Mutating a minibinder against a Drosophila Roadblock/LAMTOR2 domain-containing protein

The starting design was a helical minibinder of 90 residues: SEKEIVEKMTEEEKEDIRVTYRVIKKNGGKLSEEMREGLAQFKAIAGSSENEEVRNGLMELAEELSNVGPDGKVPEEAFDRLKRYYELVN

Its target was a Drosophila Roadblock/LAMTOR2 domain-containing protein, or possibly one domain of it: MAESRRVSQKSRSSTPSAQHQAYDGDAFVQHFEKRGAREIIIMDPVGKPIRSTVSQRRTYNYASLLKPLATMARNVVRDLDPANDVTFMRLRSETHEVHVSLNTEFIVVVIQKLKRKAK

In silico complex, binder last:
């Protein structure tokens, strides 16, 4: 009969769903996760990892170290001006930069190895 | 100016603009939770831009787009700015 002609969605993830809005959001997040050689960790506001492009061990290590640092940075900014808050931190070491962007929903960490070329 | 900023963007940064515009427009100017995650990533990645003007411009744009109201719609001014960037990168 007609039932066998409906093998339309062979690909693993291209099927439209009732949550088209959520599907488009996943593609958006995946775009940024694939971007360049950047390593990205997304955490919730209490420092629990939500998404990561790096190994679970590295994710935990960064999260456990950066959460207390972010808390200290928040305290400094708020003690200096209680109406203020930290929104972005950049830690530059000899080999890497670690960028921490904060808002009420997310703490986002980007880890970038520094270039060693002249300039 | 936005034209000067676009001239200094990398191809990857231009593609970030294209994807952002297409996804938000396709979603009727509204942000799902996953799209808000993506904009937070966009802002953090923009912070890594080597050019200061591009860095500041893209971070400001991502932050403005994330400032949705209760209905989940991006502010009209932020979307208009995104559209201008989109037109300039194409």
């Amino acid at each position: 009969m007609a039932e066998s002609r409906r093998v339309s969605q062979k690909s693993r993830s291209s099927t439209p769903s009732a949550q088209h809005q959520a599907y488009d959001g996943d593609a958006f997040v995946q775009h940024f996760e694939k971007r360049g050689a950047r390593e990205i960790i997304i955490m919730d506001p209490v420092g629990k990892p939500i998404r990561s492009t790096v190994s679970q061990r590295r994710t935990y290590n960064y999260a456990s170290l950066l959460k207390p640092l972010a808390t200290m940075a928040r305290n400094v900014v708020r003690d200096l001006d209680p109406a203020n808050d930290v929104t972005f931190m950049r830690l530059r070491s000899e080999t890497h930069e670690v960028h921490v962007s904060l808002n009420t929903e997310f703490i986002v960490v980007v880890i970038q190895k520094l270039k060693r070329k002249a300039k | 100016s936005e034209k000067e900023i676009v001239e200094k963007m990398t191809e990857e940064e231009k593609e970030d603009i294209r994807v952002t515009y297409r996804v938000i427009k396709k979603n009727g100017g509204k942000l799902s939770e996953e799209m808000r995650e993506g904009l937070a990533q966009f802002k953090a990645i923009a912070g890594s831009s080597e050019n200061e003007e591009v860095r500041n411009g893209l971070m400001e744009l991502a932050e403005e787009l994330s400032n949705v109201g209760p209905d989940g719609k991006v502010p009209e001014e932020a979307f208009d700015r995104l559209k201008r960037y989109y037109e300039l990168v194409n």

All structures, and every gain, loss or tie in binding, were computed rather than measured.

The binder sat mainly on its second and third helices. Helix 2 laid Val19, Thr20 and Val23 against target Phe28, while Glu12 and Asp16 formed salt bridges with target Arg35. Helix 3 set Gln41, Phe42 and Ile45 against target Phe32 and also reached the target's strands at Ile40, Ile42, His99, Phe106 and Val108. Each variant was compared with the parent sequence, meaning the best design up to that point.

1. E34H had no appreciable effect on predicted binding. Binder Glu34 had rested on target Gly25, near the like charge of target Asp26. Histidine kept the packing and replaced the repulsion with a hydrogen bond, but this apparently counted for little, and the parent sequence stood.

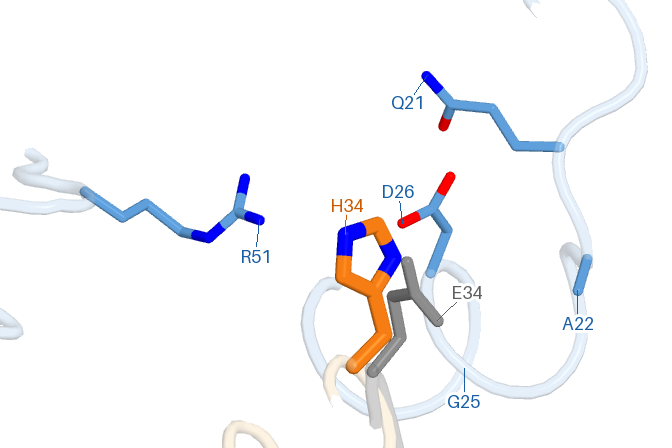
E34H beside target Gly25 and Asp26, with the old side chain gray, the new one orange and target residues blue. Only one of the repeated predictions is pictured each time, with dashes for its possible hydrogen bonds; a bond that most other predictions lack is treated as absent in the text.

2. The G38D+S48N variant was compared with the parent sequence, and its computed binding was worse. Binder Gly38 had grazed target Phe28, Val29 and Phe32, while Ser48 had hydrogen-bonded to target His99. The variant could not be placed reliably and was dropped. A charge beside hydrophobic residues may have been costly, though neither mutation was tested alone.

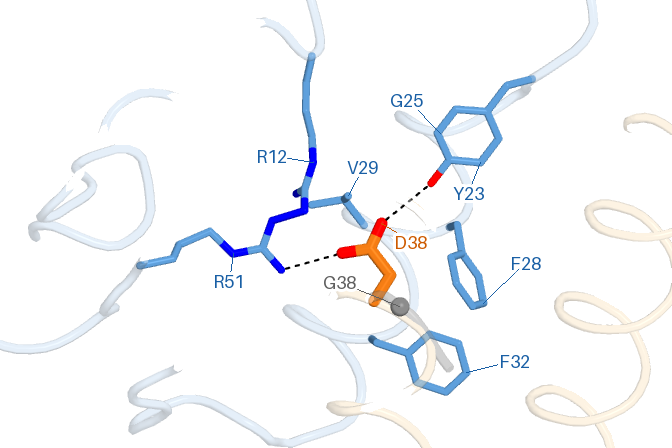
G38D with target Phe28, Val29 and Phe32.

3. For T20K+E34G, binding was expected to fall. Binder Thr20 had leaned on target Phe28, and Glu34 on target Gly25. No dependable arrangement emerged, so any explanation is tentative: lysine may have suited the aromatic surface poorly, or glycine may have loosened helix 3. Neither was kept.

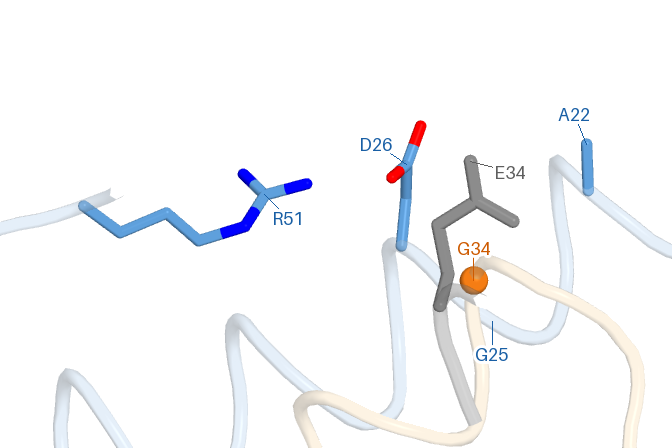
E34G, laid onto the earlier design's pose, near target Gly25 and Asp26.

4. With Q41I in the binder, affinity was predicted to rise. Glutamine had touched target Phe32 and Ile42; isoleucine kept both and added target Ile40, which binder Ile45 gave up. A hydrocarbon side chain probably suited this greasy patch better than an amide, which sheds favorable bonds to water on burial. Q41I entered the parent sequence.

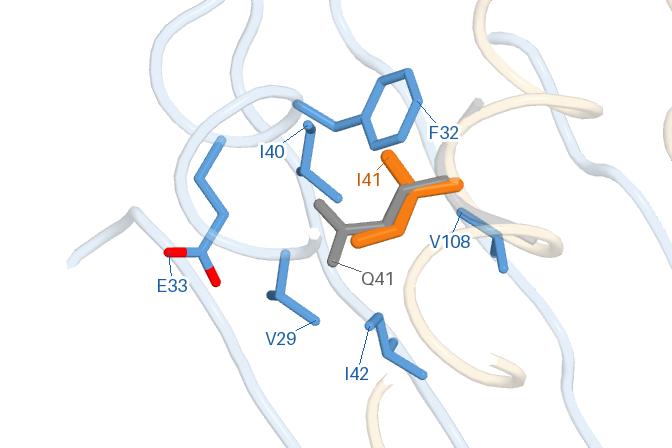
Q41I among target Phe32, Ile40 and Ile42.

5. N27Q+E37D made for a far worse predicted binder. Binder Gln27 gained a hydrogen bond to target Asp24. However, Glu37 had formed a salt bridge with target Arg51 and lain against target Phe106, and the shorter aspartate scarcely reached either. Lost reach was the likelier cause, and the pair was discarded.

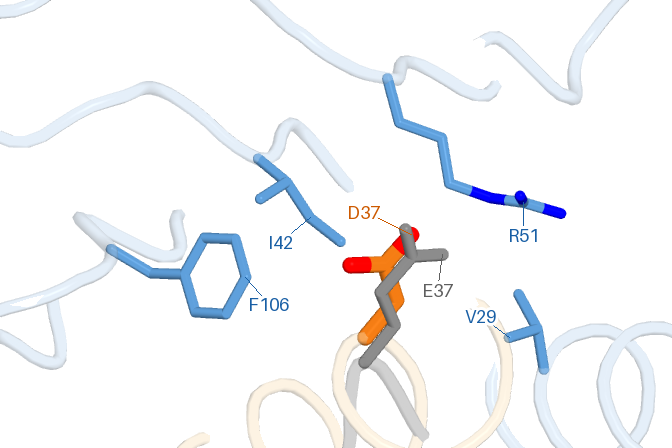
E37D with target Val29, Ile42, Arg51 and Phe106.

6. For E12D+D16Y, the direction of modelled binding was downward. Both binder positions lost their salt bridges to target Arg35, although Asp12 still touched it. Tyr16 stayed on target Phe32 and hydrogen-bonded to target Arg38 instead of His31. The new contacts apparently did not repay the lost charge pairing, and the original acids stayed.

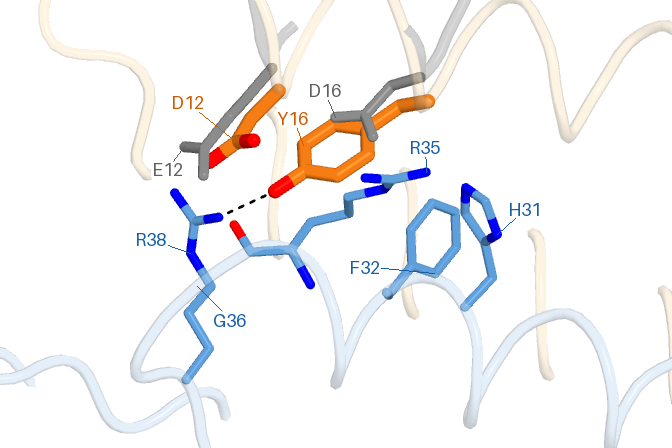
E12D+D16Y near target His31, Phe32, Arg35 and Arg38.

7. G38F+G47V greatly weakened predicted binding. Binder Phe38 pressed on target Phe28, Val29 and Arg51, but binder Glu34, Leu39 and Ile41 each lost a contact, suggesting that the ring crowded its neighbors away. Binder Val47 met target Phe88 and His99 without glycine's backbone hydrogen bond to target Arg90. Both glycines were retained.

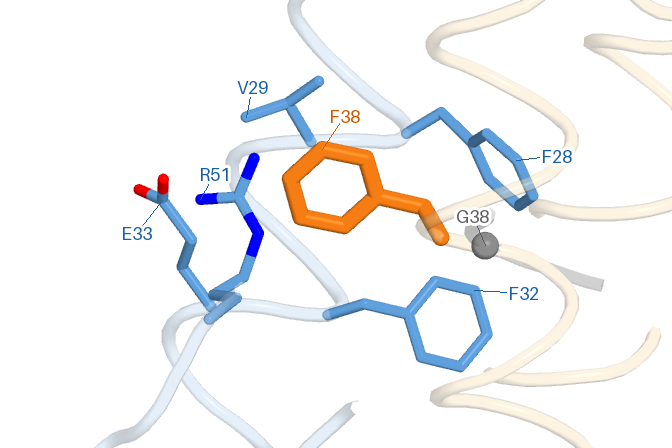
G38F with target Phe28, Val29 and Arg51.

8. Set against the parent sequence, V19E+V23S was judged about equivalent in computed binding. Like the valines before them, both new residues touched target Phe28, and binder Glu19 also met target His31. These sites seemed to tolerate polar side chains, but the pair was not adopted.

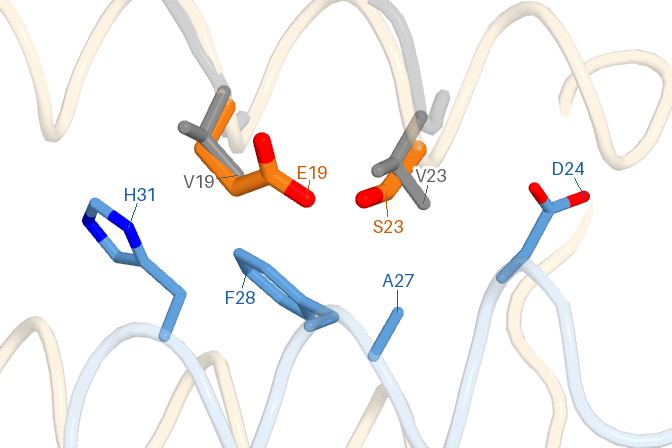
V19E+V23S beside target Phe28 and His31.

9. For F42V+E63R, the prediction was a fall in binding. Binder Val42 still touched target Phe32, while position 63 lost its faint contact with target Asn103. Valine may have covered the target's ring less fully than phenylalanine had, though the two effects were not separated. The parent sequence stood.

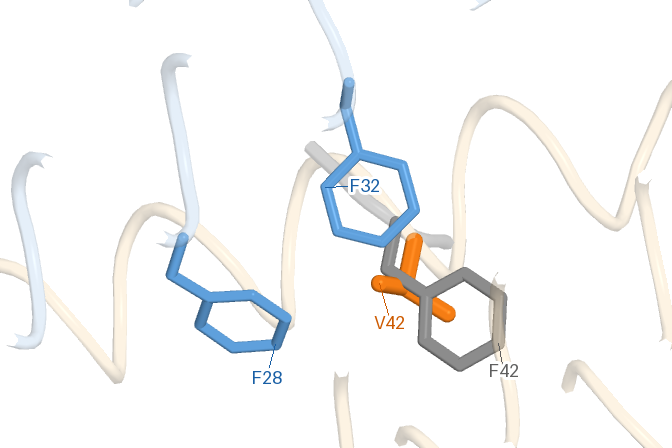
F42V near target Phe28 and Phe32.

10. When the binder carried A44R, its expected affinity fell sharply. Binder Ala44 had nestled against target Val108, and with arginine no trustworthy complex was obtained. A long, charged side chain probably could not fit against the target's strands here, so alanine stayed.

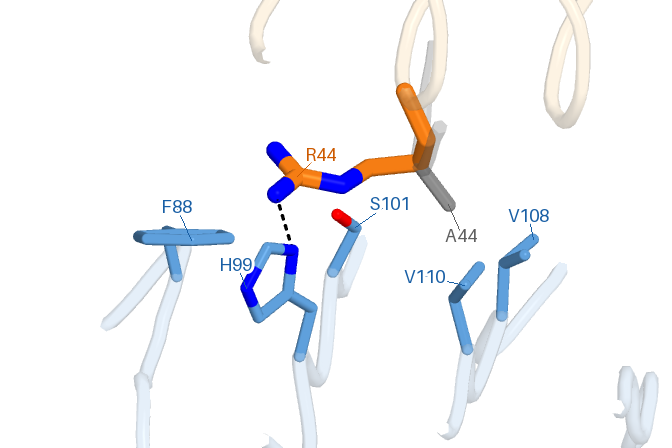
A44R with target His99, Val108 and Val110.

11. Against the target, E34Y made for a worse binder in the model and was dropped. Tyrosine kept the contact with target Gly25 and removed the like charge near target Asp26. These contacts did not explain the decline.

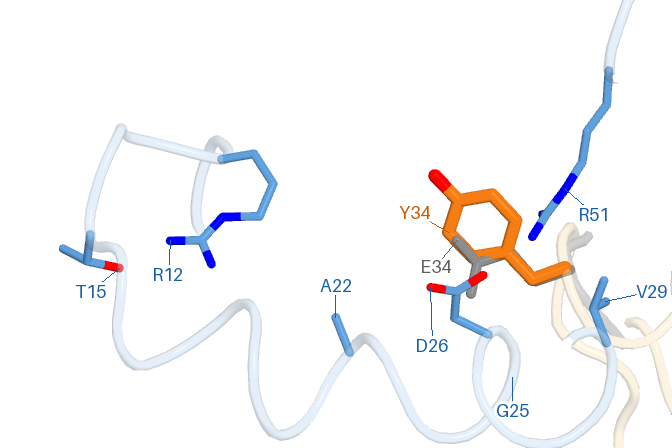
E34Y near target Gly25 and Asp26.

12. With E37M+S48M, predicted binding moved upward. Binder Met37 gave up the salt bridge to target Arg51, kept target Phe106 and added target Val29 and Ile42. Binder Met48 lost serine's hydrogen bond to target Arg38 but extended from target His99 to Val110 and Gln112. Flexible hydrophobic chains plausibly filled these surfaces better, and both were carried forward, their separate shares unknown.

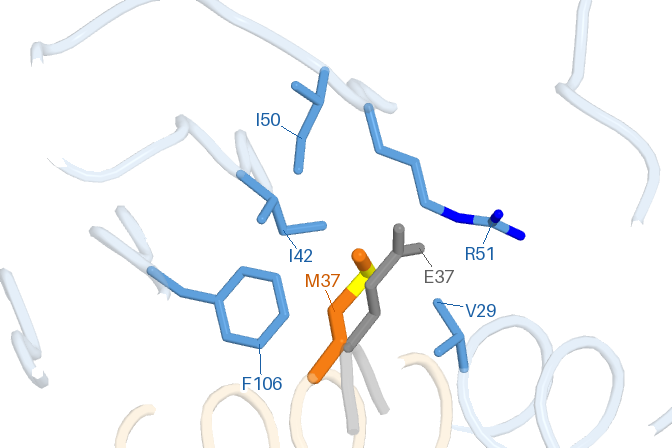
E37M among target Val29, Ile42, Arg51 and Phe106.

13. T20I+M37A severely weakened modelled binding and was rejected. Binder Ile20 kept target Phe28 and added Phe32, but binder Ala37 held only target Phe106, losing Val29 and Ile42. Together with the earlier aspartate variant, this suggested that position 37 needed length.

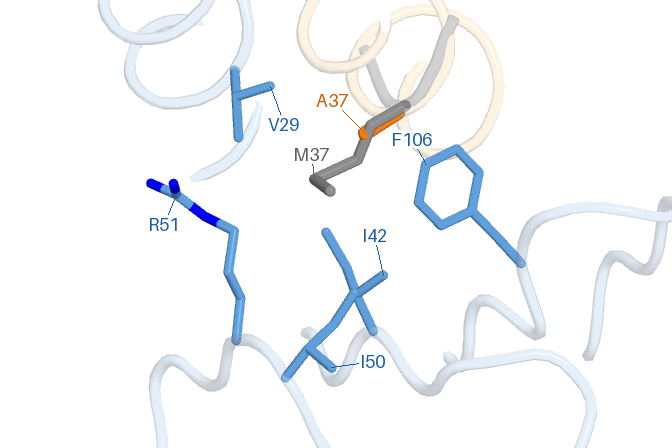
M37A with target Val29, Ile42 and Phe106.

14. The D16F+M48A variant was weighed against the parent sequence, and its predicted binding was poorer. Binder Phe16 lay against target His31, Phe32 and Arg35 without aspartate's hydrogen bond or salt bridge, and binder Glu12 switched its bridge from target Arg35 to Arg38. Alanine at 48 lost nearly all of methionine's packing. Either loss could have mattered, and neither mutation was kept.

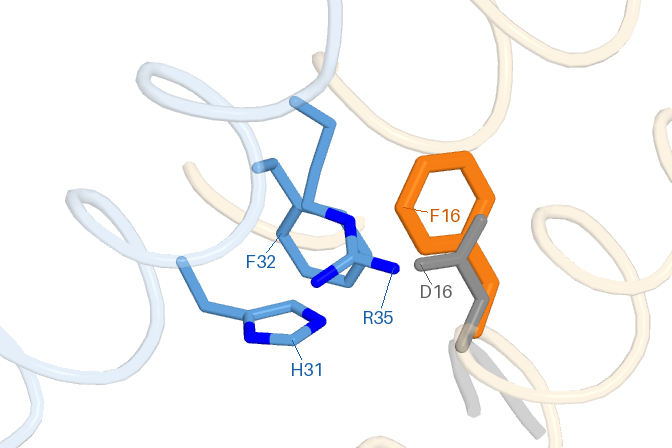
D16F beside target His31, Phe32 and Arg35.

15. For M35I+S49E, binding was expected to rise. Binder Met35 had only brushed target Gly25 and Phe28, whereas isoleucine settled against that phenylalanine. Binder position 49, in a loop, had no lasting target contact before or after. Firmer packing was the more visible explanation, though glutamate may have helped indirectly. Both joined the parent sequence.

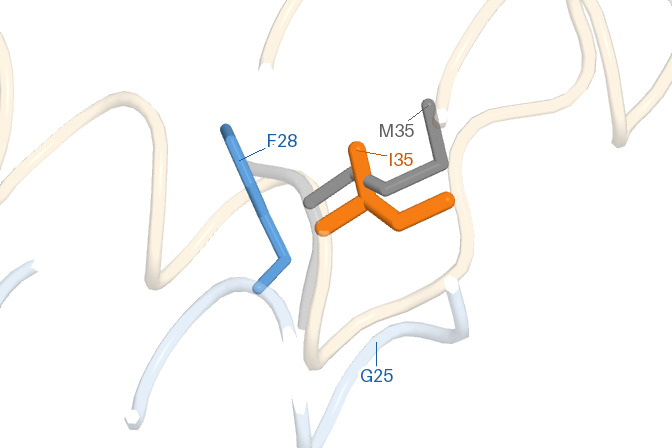
M35I near target Gly25 and Phe28.

16. With R22E+G47A in the binder, computed affinity held roughly steady. Binder position 22 made no consistent target contact in either form. Alanine at 47 exchanged the backbone hydrogen bond to target Arg90 for contact with target His99, perhaps an even trade. The parent sequence was unchanged.

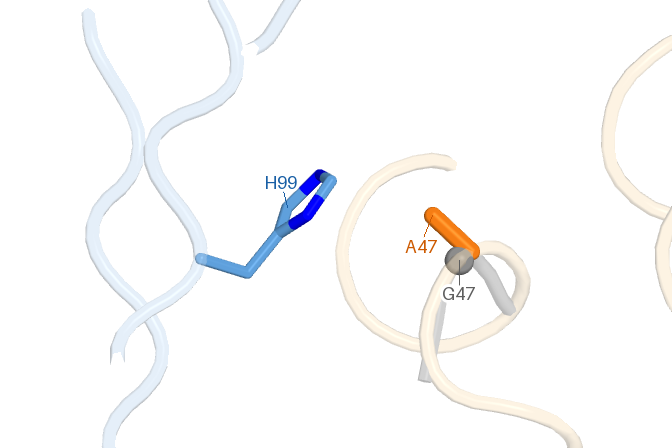
G47A beside target His99.

17. A44I made for a worse predicted binder. Alanine had touched target Val108, and isoleucine also reached target His99, Ser101 and Val110, while binder Met37 shifted from target Val29 to Ile50. More contacts need not mean a better fit: the bulk may have nudged helix 3 out of place. Alanine again stayed.

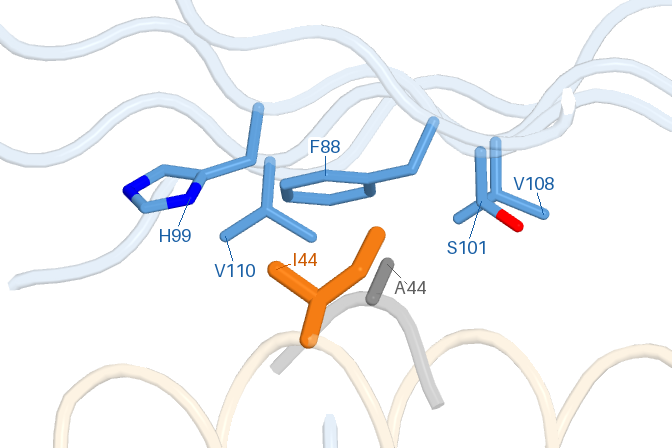
A44I among target His99, Ser101, Val108 and Val110.

18. For K26R+R36Y, modelled binding went down. Binder Arg26 gained packing against target Tyr23 and a salt bridge with target Asp24. Binder Tyr36 touched target Glu105 and Phe106 but lost arginine's bridge to that glutamate. The lost bridge may have been worth more than the new one, and the pair was set aside.

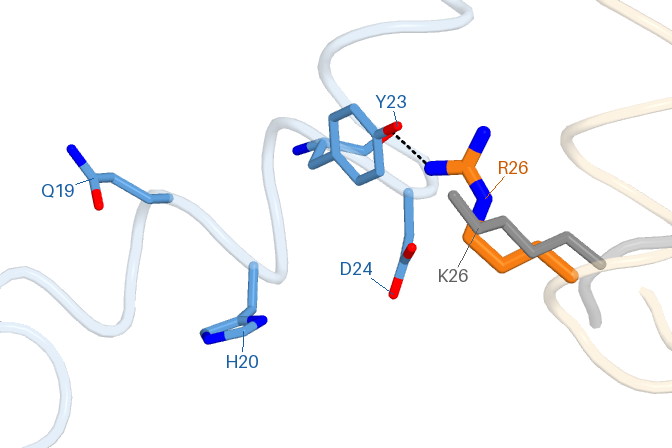
K26R near target Tyr23 and Asp24.

19. V23L+G47E left predicted binding about the same. Binder Leu23 kept target Phe28 but lost Tyr23. Binder Glu47 retained the backbone bond to target Arg90, touched target Phe88 and hydrogen-bonded to target His99 and Ser101. The cost of stripping water from glutamate may have offset these gains, and the variant was not adopted.

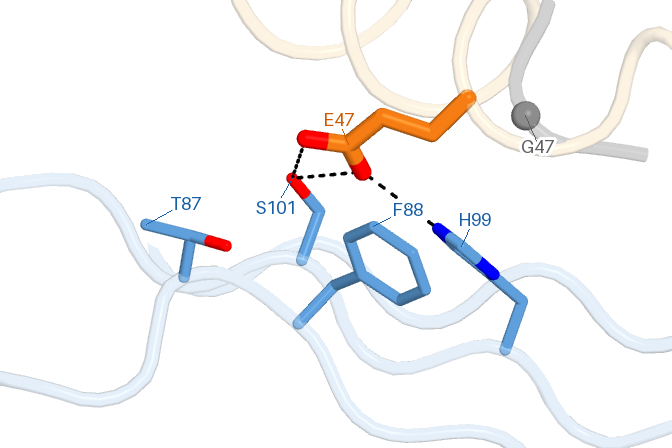
G47E with target Phe88, His99 and Ser101.

The best design overall carried M35I+E37M+Q41I+S48M+S49E and was predicted to bind far better than the start, with a confidently modelled interface: SEKEIVEKMTEEEKEDIRVTYRVIKKNGGKLSEEIRMGLAIFKAIAGMEENEEVRNGLMELAEELSNVGPDGKVPEEAFDRLKRYYELVN

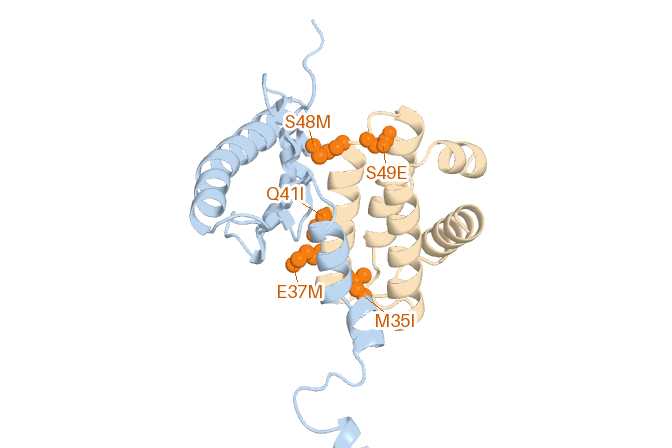
The final complex, with the target pale blue, the binder pale orange and side chains that differ from the start as orange spheres.

The predictions favored a binder whose helix 3 presented a hydrophobic face to target Phe28, Phe32 and the nearby strands. On the binder, that meant isoleucine at 41, the only gain isolated by a single mutation, and, on evidence from pairs, isoleucine at 35, long methionines at 37 and 48, and phenylalanine at 42. They also favored small residues at close approaches, namely binder Ala44 and probably Gly38. Around this core, the preferred designs kept acids at binder 12 and 16 facing target Arg35, and binder Arg36 facing target Glu105.

Binder positions 19, 22 and 23 tolerated the changes tried, as did 47 with alanine or glutamate, while 34 accepted histidine but not tyrosine. The predictions argued against adding bulk or charge at binder 38 or 44, shortening 37, 42 or 48, and trading the salt bridges at 16 or 36 for aromatic packing.